Stepwise replacements in a minibinder against a Bacteroides protein

The target was a putative exported protein from Bacteroides.

Target sequence: MKTITFFKRVLASAALVSVCGFACATNNGKQFIHNDTMEGGKLVCREIYAMNDAASGILNPVKMYKYSYDTDQQKTVKSTYAWNIFKNTWETESRTVISRYETETSVEYSVWNKEKGSFDLSKKIYIHN

Starting binder sequence: MEEELTLLEQLKEFDDEFESDIKRIRIEFSDGTELDVEKDKSNDYSSEEVERILEDIIIPILQ

Structure prediction before any mutation:
């Protein structure tokens, strides 16, 4: 994981040489590359890129996850964004709220509704111990 | 049983609290329907449905 930031810099500056060889070495179908941002030992952002043509070295944005943690870490919010290739921007896709209690964990999964400009709750999951 | 623990270990990467023995999973869908899978005994009663819910619904949301 420590090489992800280095790999991003290498791809940006020497993509044609390094990407072709690396993609061939992994050899497991589609090749995905992550750019992770950590704060205080916790993941706060993950950007996911696809390498559709290893020979070209072009990286296409696919998904981005952002994570927020409350002060006592009882609640985690994961926000998911999808790349819009026509606008060249990240668009809100979904949100997952994980709340931890003494004997229960709840998960609220919501999907962005572009027509309303708001999230629609899709599922609420309760896991009891 | 080893496969079930493996799925639980995947959830553990997101939350260490999922090491505990799960007794009940309840899902409320947006259309008002509900799925309620209850495990009242920890011994020999494993639920393939519980493992399917973890694998098919919960883990994808958390990833």
């Amino acid at each position: 994981m420590k090489t992800i930031t280095f790999f991003k810099r290498v791809l940006a500056s020497a993509a044609l040489v390094s990407v072709c060889g690396f993609a061939c070495a992994t050899n497991n179908g589609k090749q995905f590359i992550h750019n992770d941002t950590m704060e205080g030992g916790k993941l706060v952002c993950r950007e996911i890129y696809a390498m559709n043509d290893a020979a070209s070295g072009i990286l296409n944005p696919v998904k981005m996850y952002k994570y927020s943690y409350d002060t006592d870490q009882q609640k985690t919010v994961k926000s998911t964004y999808a790349w819009n290739i026509f606008k060249n921007t990240w668009e809100t896709e979904s949100r997952t709220v994980i709340s931890r209690y003494e004997t229960e964990t709840s998960v609220e999964y919501s999907v962005w509704n572009k027509e309303k400009g708001s999230f629609d709750l899709s599922k609420k999951i309760y896991i009891h111990n | 049983m080893e496969e079930e623990l493996t799925l639980l270990e995947q959830l553990k990467e997101f939350d260490d609290e999922f090491e505990s023995d799960i007794k009940r999973i309840r899902i409320e869908f947006s259309d008002g329907t509900e799925l309620d899978v209850e495990k009242d005994k920890s011994n020999d009663y494993s639920s393939e449905e519980v493992e399917r819910i973890l694998e098919d619904i919960i883990i994808p949301i958390l990833q």

Every binding outcome here was computed from a predicted structure, and nothing was measured.

The first step was Arg24Glu, in the binder's first strand, where the arginine lay against target His128 and shared a backbone hydrogen bond with it. The replacement was expected to reduce affinity, so the starting design remained the running best. The variant could not be placed reliably on the target. Glutamate can make the same backbone bond, which suggested that the trouble lay with its side chain, perhaps its negative charge.

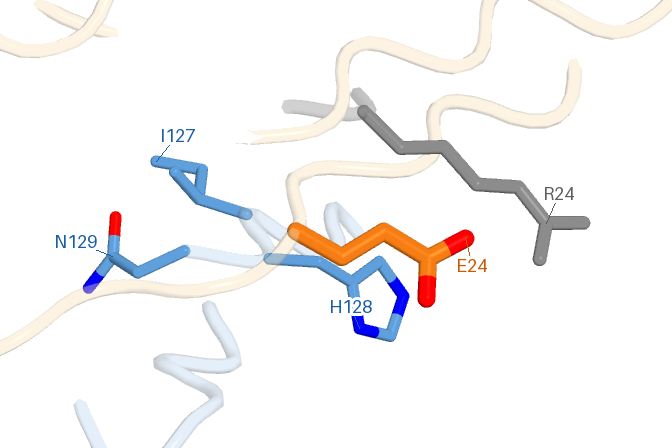
Arg24Glu laid onto the earlier pose near target Ile127, His128 and Asn129, with the old side chain gray, the new one orange and target residues blue. The close-ups each come from a single predicted structure, whose polar contacts are dashed; only those that persist from model to model count as bonds in the text.

Further along that strand, Arg26Asn replaced a residue that rested on target Tyr126 and paired with its backbone. Predicted affinity was essentially unchanged, and the replacement was not kept. Asparagine preserved both interactions, so arginine's length and charge appeared dispensable here.

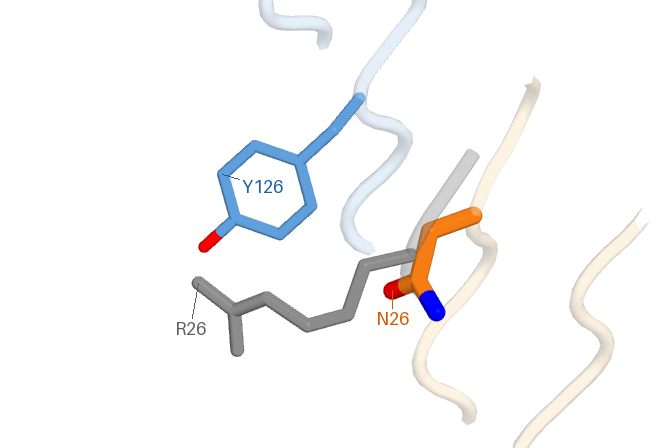
Arg26Asn beside target Tyr126.

Next came Tyr45Glu, in the binder's third helix, where the tyrosine had no lasting contact with the target. This was expected to enhance affinity greatly, and the variant became the running best. Glutamate made no lasting contact either, although the binder settled into a different position. The contacts did not explain the gain; an indirect effect on the binder's fold or overall charge was one possibility.

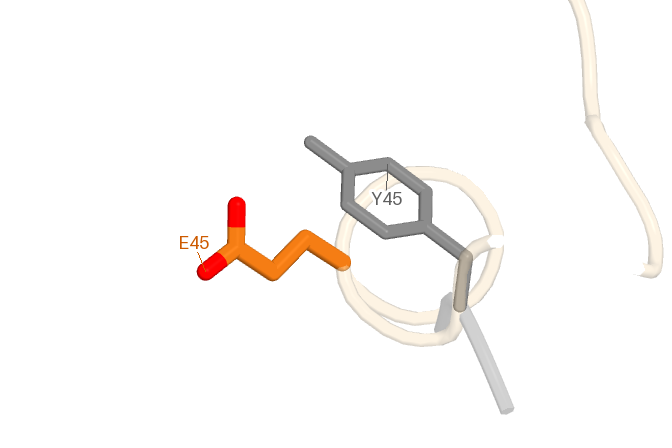
Tyr45Glu, with the old binder laid onto the new pose and no target residue near enough to draw.

Ile58Phe put an aromatic ring into the third helix, where isoleucine nestled against target Ile125 and Ile127. A large reduction in affinity was predicted, and isoleucine stayed. Phenylalanine only grazed target Lys123. The binder shifted, making new contacts through Leu7, Glu13 and Phe14, but its Ile57 left target Lys123 and its Leu62 left target Ile98 and Val107. The ring was probably too bulky for a closely fitted hydrophobic site and displaced the helix.

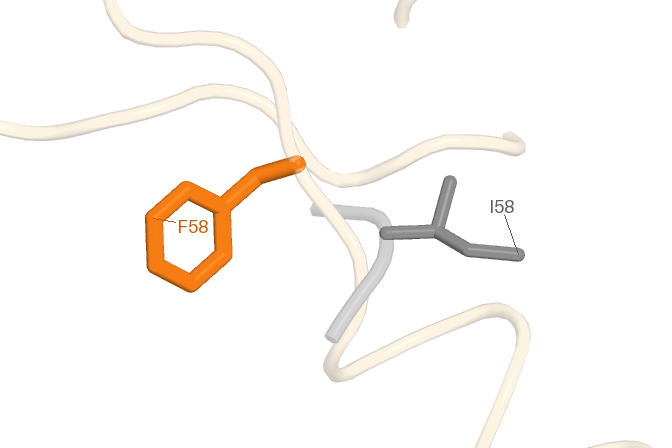
Ile58Phe, with the old binder overlaid on the new pose and no target residue within drawing distance.

The following step combined Lys12Gly in a loop, Asp21His in the second helix and Glu51Arg in the third. Asp21 brushed target His128 and Asn129, while the other two had no regular partner on the target. Together they were expected to enhance affinity, and all three were carried forward. Contacts at these positions stayed as they were, but the binder moved and its Glu13 formed a salt bridge with target Arg100. That charge pair may have contributed, although no single replacement could be credited.

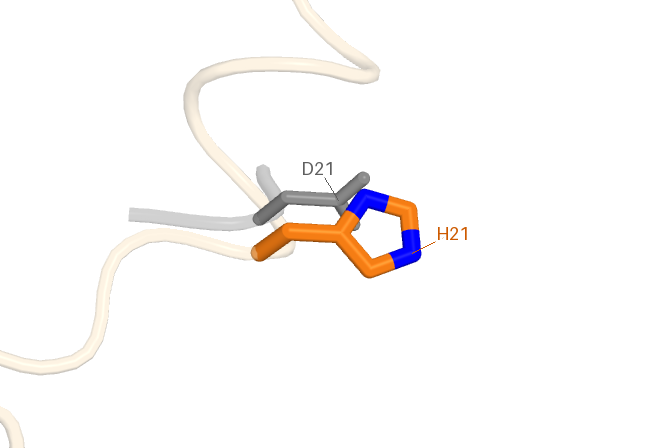
Asp21His, with the old binder laid onto the new pose and no target residue close enough to show.

Ile61Glu introduced a charge into the third helix, where isoleucine sat against target Thr96 and Tyr109. Modelled affinity fell, leaving the running best as it was. Glutamate still touched Tyr109 and formed a salt bridge with target Lys123, and the shifted binder picked up contacts elsewhere, but its Ile57 lost touch with that lysine. The new bridge apparently did not repay the loss of hydrophobic packing and the cost of drawing a charged group out of water.

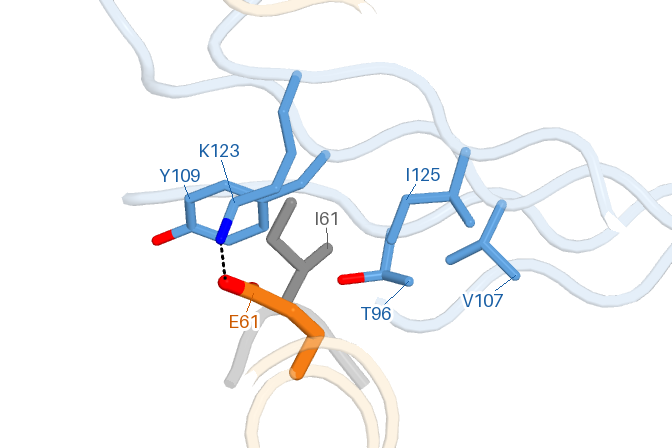
Ile61Glu among target Thr96, Val107, Tyr109, Lys123 and Ile125.

At the neighbouring position, Leu62Val shortened a side chain that touched target Ile98. The step was expected to enhance affinity and gave the new running best. Valine reached both Ile98 and Val107 of the target, and binder Phe14 also came against Ile98, while binder Glu13 kept its salt bridge to target Arg100 but packed less closely on it. The compact, branched side chain probably fitted this hydrophobic patch more neatly.

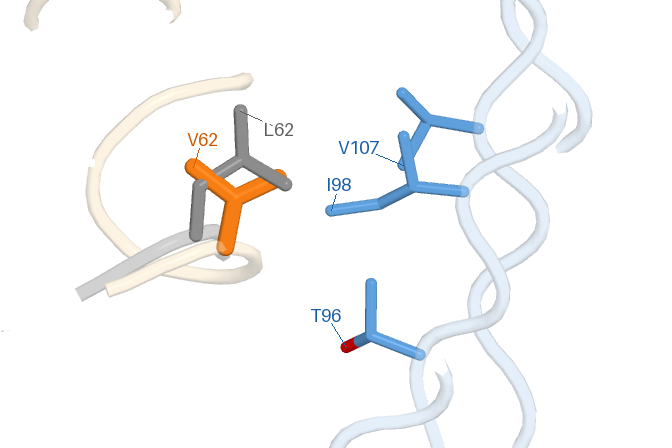
Leu62Val with target Thr96, Ile98 and Val107.

Ser30Val altered the loop after the first strand, where serine touched target Ser122 and hydrogen-bonded to it backbone to backbone. No appreciable change in affinity was expected, and serine was retained. Valine made the same contacts, though the binder shifted and its Ile57 parted from target Lys123. A contact made largely through the backbone would plausibly tolerate either side chain.

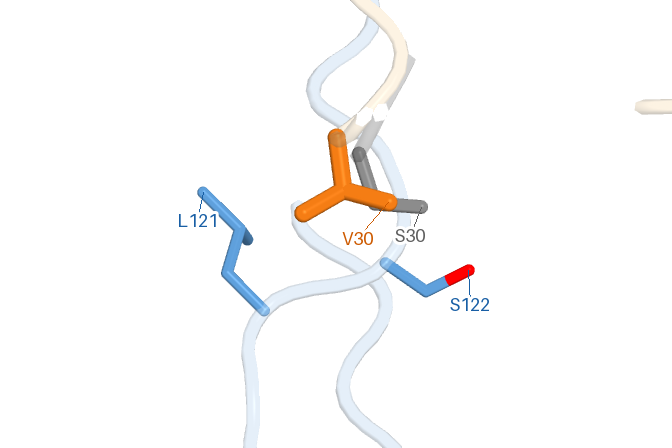
Ser30Val next to target Leu121 and Ser122.

In the first helix, Leu8Arg replaced a residue with no persistent target contact. Computed affinity held level, so the running best stood. Arginine found no steady partner either. Binder Glu4 and Glu13 came against target His34 and Arg100, respectively, but these contacts seemed to add little.

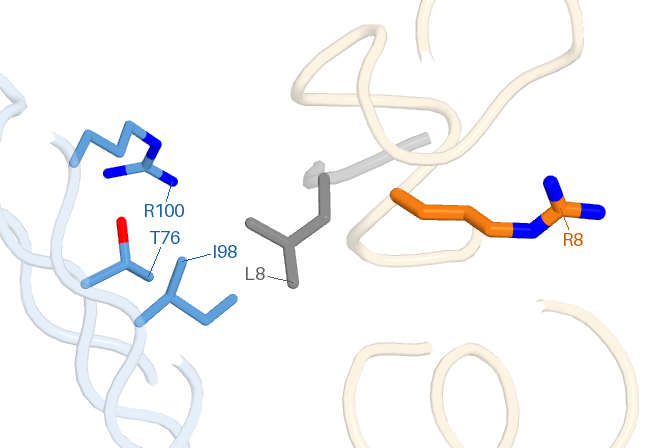
Leu8Arg with target Thr76, Ile98 and Arg100.

Ile61Tyr returned to an isoleucine that now lay against target Val107 and Tyr109, its backbone hydrogen-bonded to target Thr96. This replacement was expected to reduce affinity and was dropped. Tyrosine kept the Thr96 and Tyr109 interactions and added a hydrogen bond to target Lys123, but it gave up Val107, and binder Ile57 again lost the lysine. Both glutamate and tyrosine had thus gained a polar interaction without benefit, suggesting that the site preferred a modestly sized nonpolar residue.

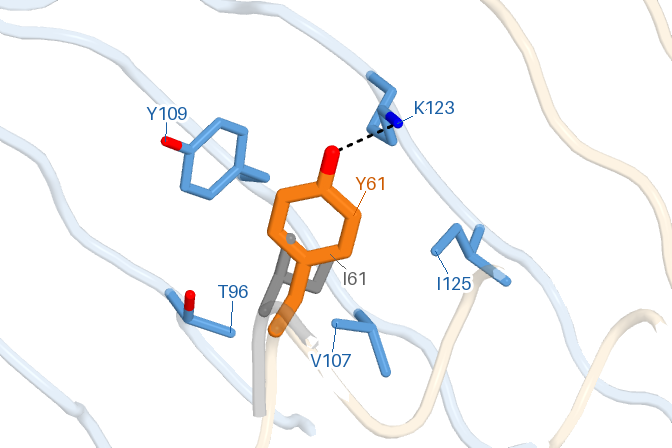
Ile61Tyr among target Thr96, Val107, Tyr109, Lys123 and Ile125.

Ile22Lys, Ile25Met and Arg26Ser were then made together, in and just before the first strand. Ile22 had leaned on target Ile127, Ile25 had skimmed target Ile125 through Ile127, and Arg26 had paired with target Tyr126. Predicted affinity dropped sharply, and none was kept. No dependable bound arrangement emerged, so new contacts could not be assigned. A charged lysine beside hydrophobic Ile127 was a plausible cause, but its effect could not be separated from the others.

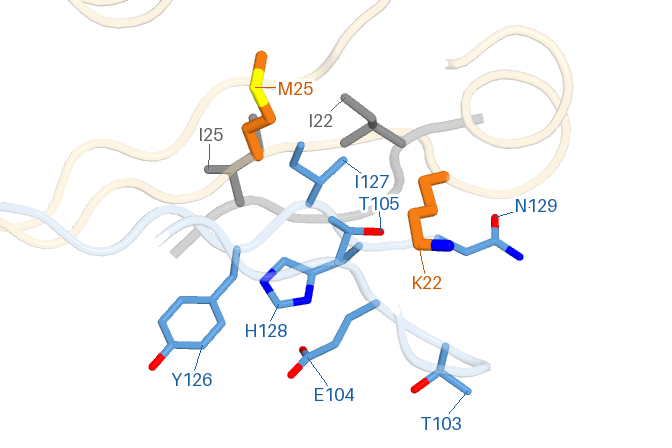
Ile22Lys and Ile25Met near target Thr103 to Thr105 and Tyr126 to Asn129.

Arg24Asn revisited the strand residue whose backbone bonded to that of target His128. Affinity was expected to stay about the same, and arginine remained in the running best. Asparagine maintained the bond. Set beside the first step, this implied that the position did not need a positive charge, even though it took poorly to glutamate.

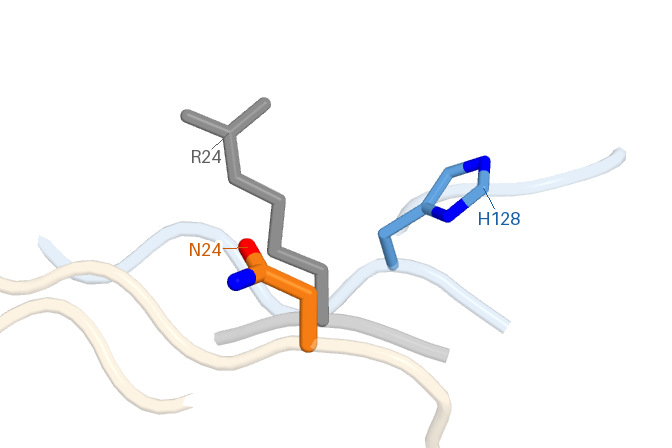
Arg24Asn beside target His128.

Another step joined Leu8Phe, Ile57Leu and Val62Leu. Leu8 had no stable contact, while in the third helix Ile57 met target Lys123 and Val62 met target Ile98 and Val107. The combination was expected to reduce affinity greatly and was discarded. Phe8 remained unengaged, and Leu57 made a backbone hydrogen bond to Lys123 in place of the packing. Leu62 kept Ile98 and bonded through its backbone to target Lys78, but lost Val107. Undoing the earlier valine replacement probably explained part of the decline, though the shares were unknown.

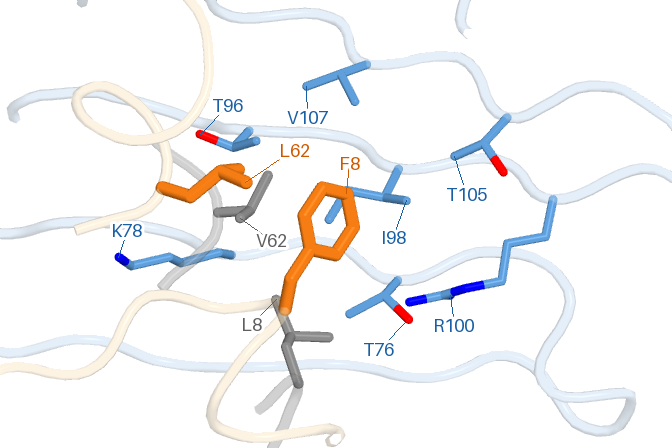
Val62Leu and Leu8Phe with target residues including Lys78, Ile98, Arg100 and Val107.

Leu7Tyr, Ile25Val and Gln63Glu spanned the binder from its first helix to its tail. Leu7 had touched target Leu43, Ile25 had lightly met target Ile125 through Ile127, and the Gln63 backbone had hydrogen-bonded to target Tyr67 and Lys78. The prediction was for much lower affinity, so the running best was unchanged. Tyr7 now bonded to Tyr67, Val25 rested on Ile127, and Glu63 moved to target Phe32. In the shifted pose, binder Ile57 took over target Ile125 and Val107 from binder Ile58 and Ile61. This reseating of the third helix may have been costly, but it could not be traced to one replacement.

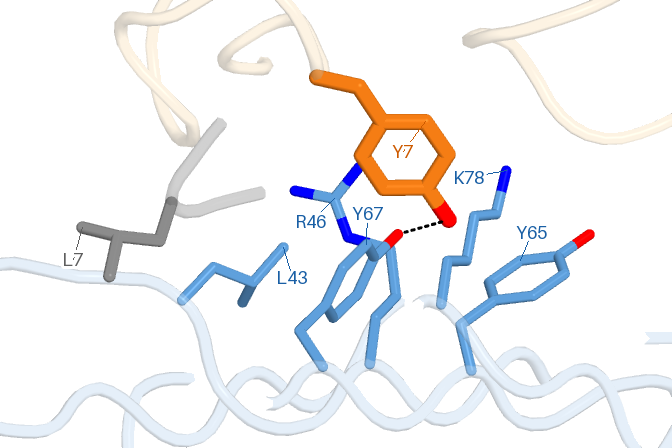
Leu7Tyr, with the old binder laid onto the new pose, near target Leu43, Arg46, Tyr65, Tyr67 and Lys78.

Phe18Glu, Arg26Lys and Ile57Arg followed, at residues that lay against target Ile127, Tyr126 and Lys123, respectively. A steep loss of affinity was expected, and the set was rejected. Lys26 behaved like arginine, but Glu18, in the second helix, lost hold of the target, and Arg57 brought its positive charge close to Lys123 while bonding to it through the backbone. The binder also shifted, losing its salt bridge to target Arg100. Lost hydrophobic contact and charge repulsion were both likely contributors, though neither was tested alone.

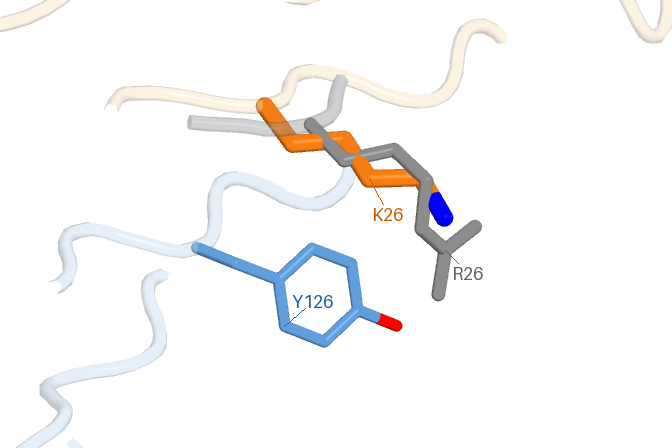
Arg26Lys beside target Tyr126.

The next step brought Arg26Trp, Phe29Tyr and Val62Ala. The two strand residues had touched target Tyr126 and Lys123, respectively, and the valine had touched target Ile98 and Val107. These replacements were expected to reduce affinity markedly and were not carried forward. Trp26 and Tyr29 kept their partners, whereas Ala62 only brushed target Lys63. The binder moved, gaining strand contacts while its Ile57 and Ile58 came away from target Lys123 and Ile125, and the bridge to target Arg100 broke. Alanine may have been too small to anchor the helix, although the aromatic replacements could also have mattered.

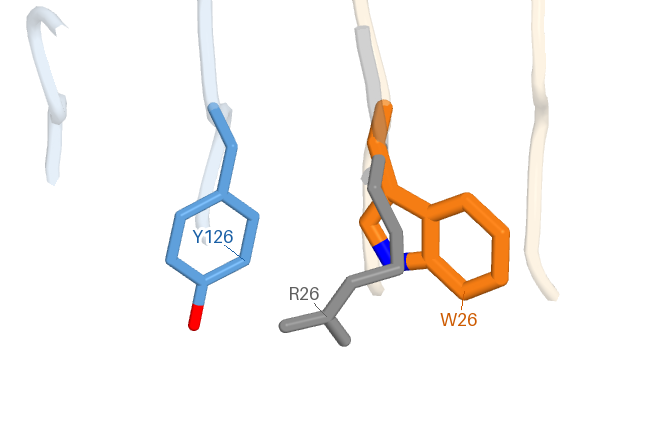
Arg26Trp beside target Tyr126.

Ile25Phe, made alone, enlarged the strand residue that only skimmed target Ile125, Tyr126 and Ile127. Computed affinity fell a long way, and isoleucine was retained. The ring did press against Ile127, but the pose changed and binder Glu13 lost its salt bridge to target Arg100. Light contact evidently did not mean spare room, and the extra bulk may have disturbed the binder's own packing.

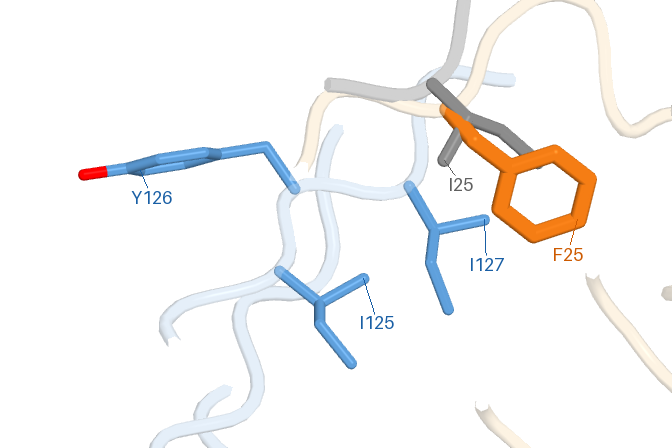
Ile25Phe with target Ile125, Tyr126 and Ile127.

Glu4Pro changed a loop residue near the binder's amino terminus that made glancing contact with target His34. It was expected to leave affinity much as it was, and was not adopted. Proline only grazed target Asp36 and Arg46, consistent with a peripheral position that contributed little.

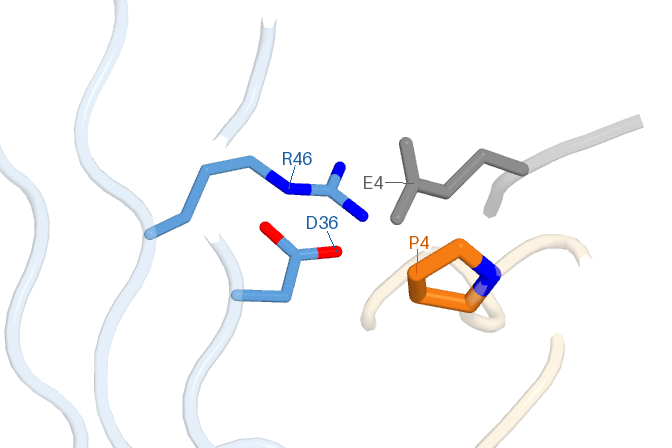
Glu4Pro, with the old binder laid onto the new pose, near target Asp36 and Arg46.

The best design overall carried Lys12Gly, Asp21His, Tyr45Glu, Glu51Arg and Leu62Val. Its interface was predicted with confidence, and its expected affinity was far above that of the starting design.

Final binder sequence: MEEELTLLEQLGEFDDEFESHIKRIRIEFSDGTELDVEKDKSNDESSEEVRRILEDIIIPIVQ

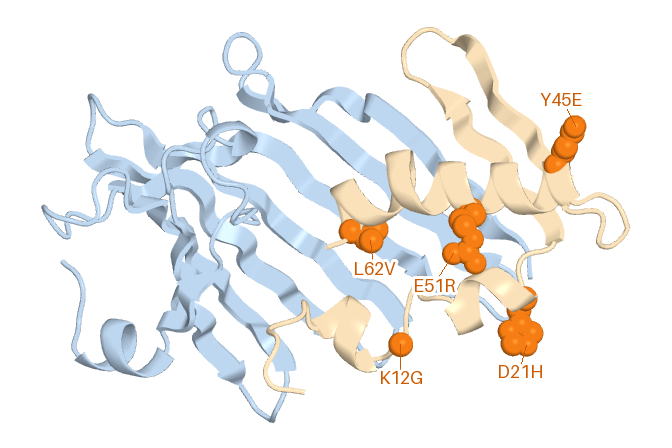
The whole final complex, with the target pale blue, the binder pale orange and the side chains that differ from the start as orange spheres.

The predictions favored a binder whose residues 23 to 30 ran alongside the target strand from Ser122 to His128, joined by backbone hydrogen bonds. Side chains there had some freedom: asparagine was tolerated at 24 and 26, and valine at 30, but glutamate at 24 and phenylalanine at 25 were disfavored. Beside this pairing, the predictions favored closely fitted hydrophobic residues. Binder Phe18, Ile22, Ile27 and Ile58 covered target Ile125 and Ile127, binder Phe29 and Ile57 lay against target Lys123, and binder Ile61 and Val62 covered target Ile98, Val107 and Tyr109. Branched aliphatic side chains did best in the third helix, with isoleucine at 58 and 61 and valine at 62.

The favored design also had a salt bridge from binder Glu13 to target Arg100, and a glutamate at binder position 45 whose large predicted benefit no direct contact explained. The predictions argued against aromatic bulk at 25, 58 and 61, and against trading the packing at 61 for a polar bond. Less certainly, since the evidence came from combined replacements, they also disfavored charges at 18, 22 and 57 and a side chain as small as alanine at 62.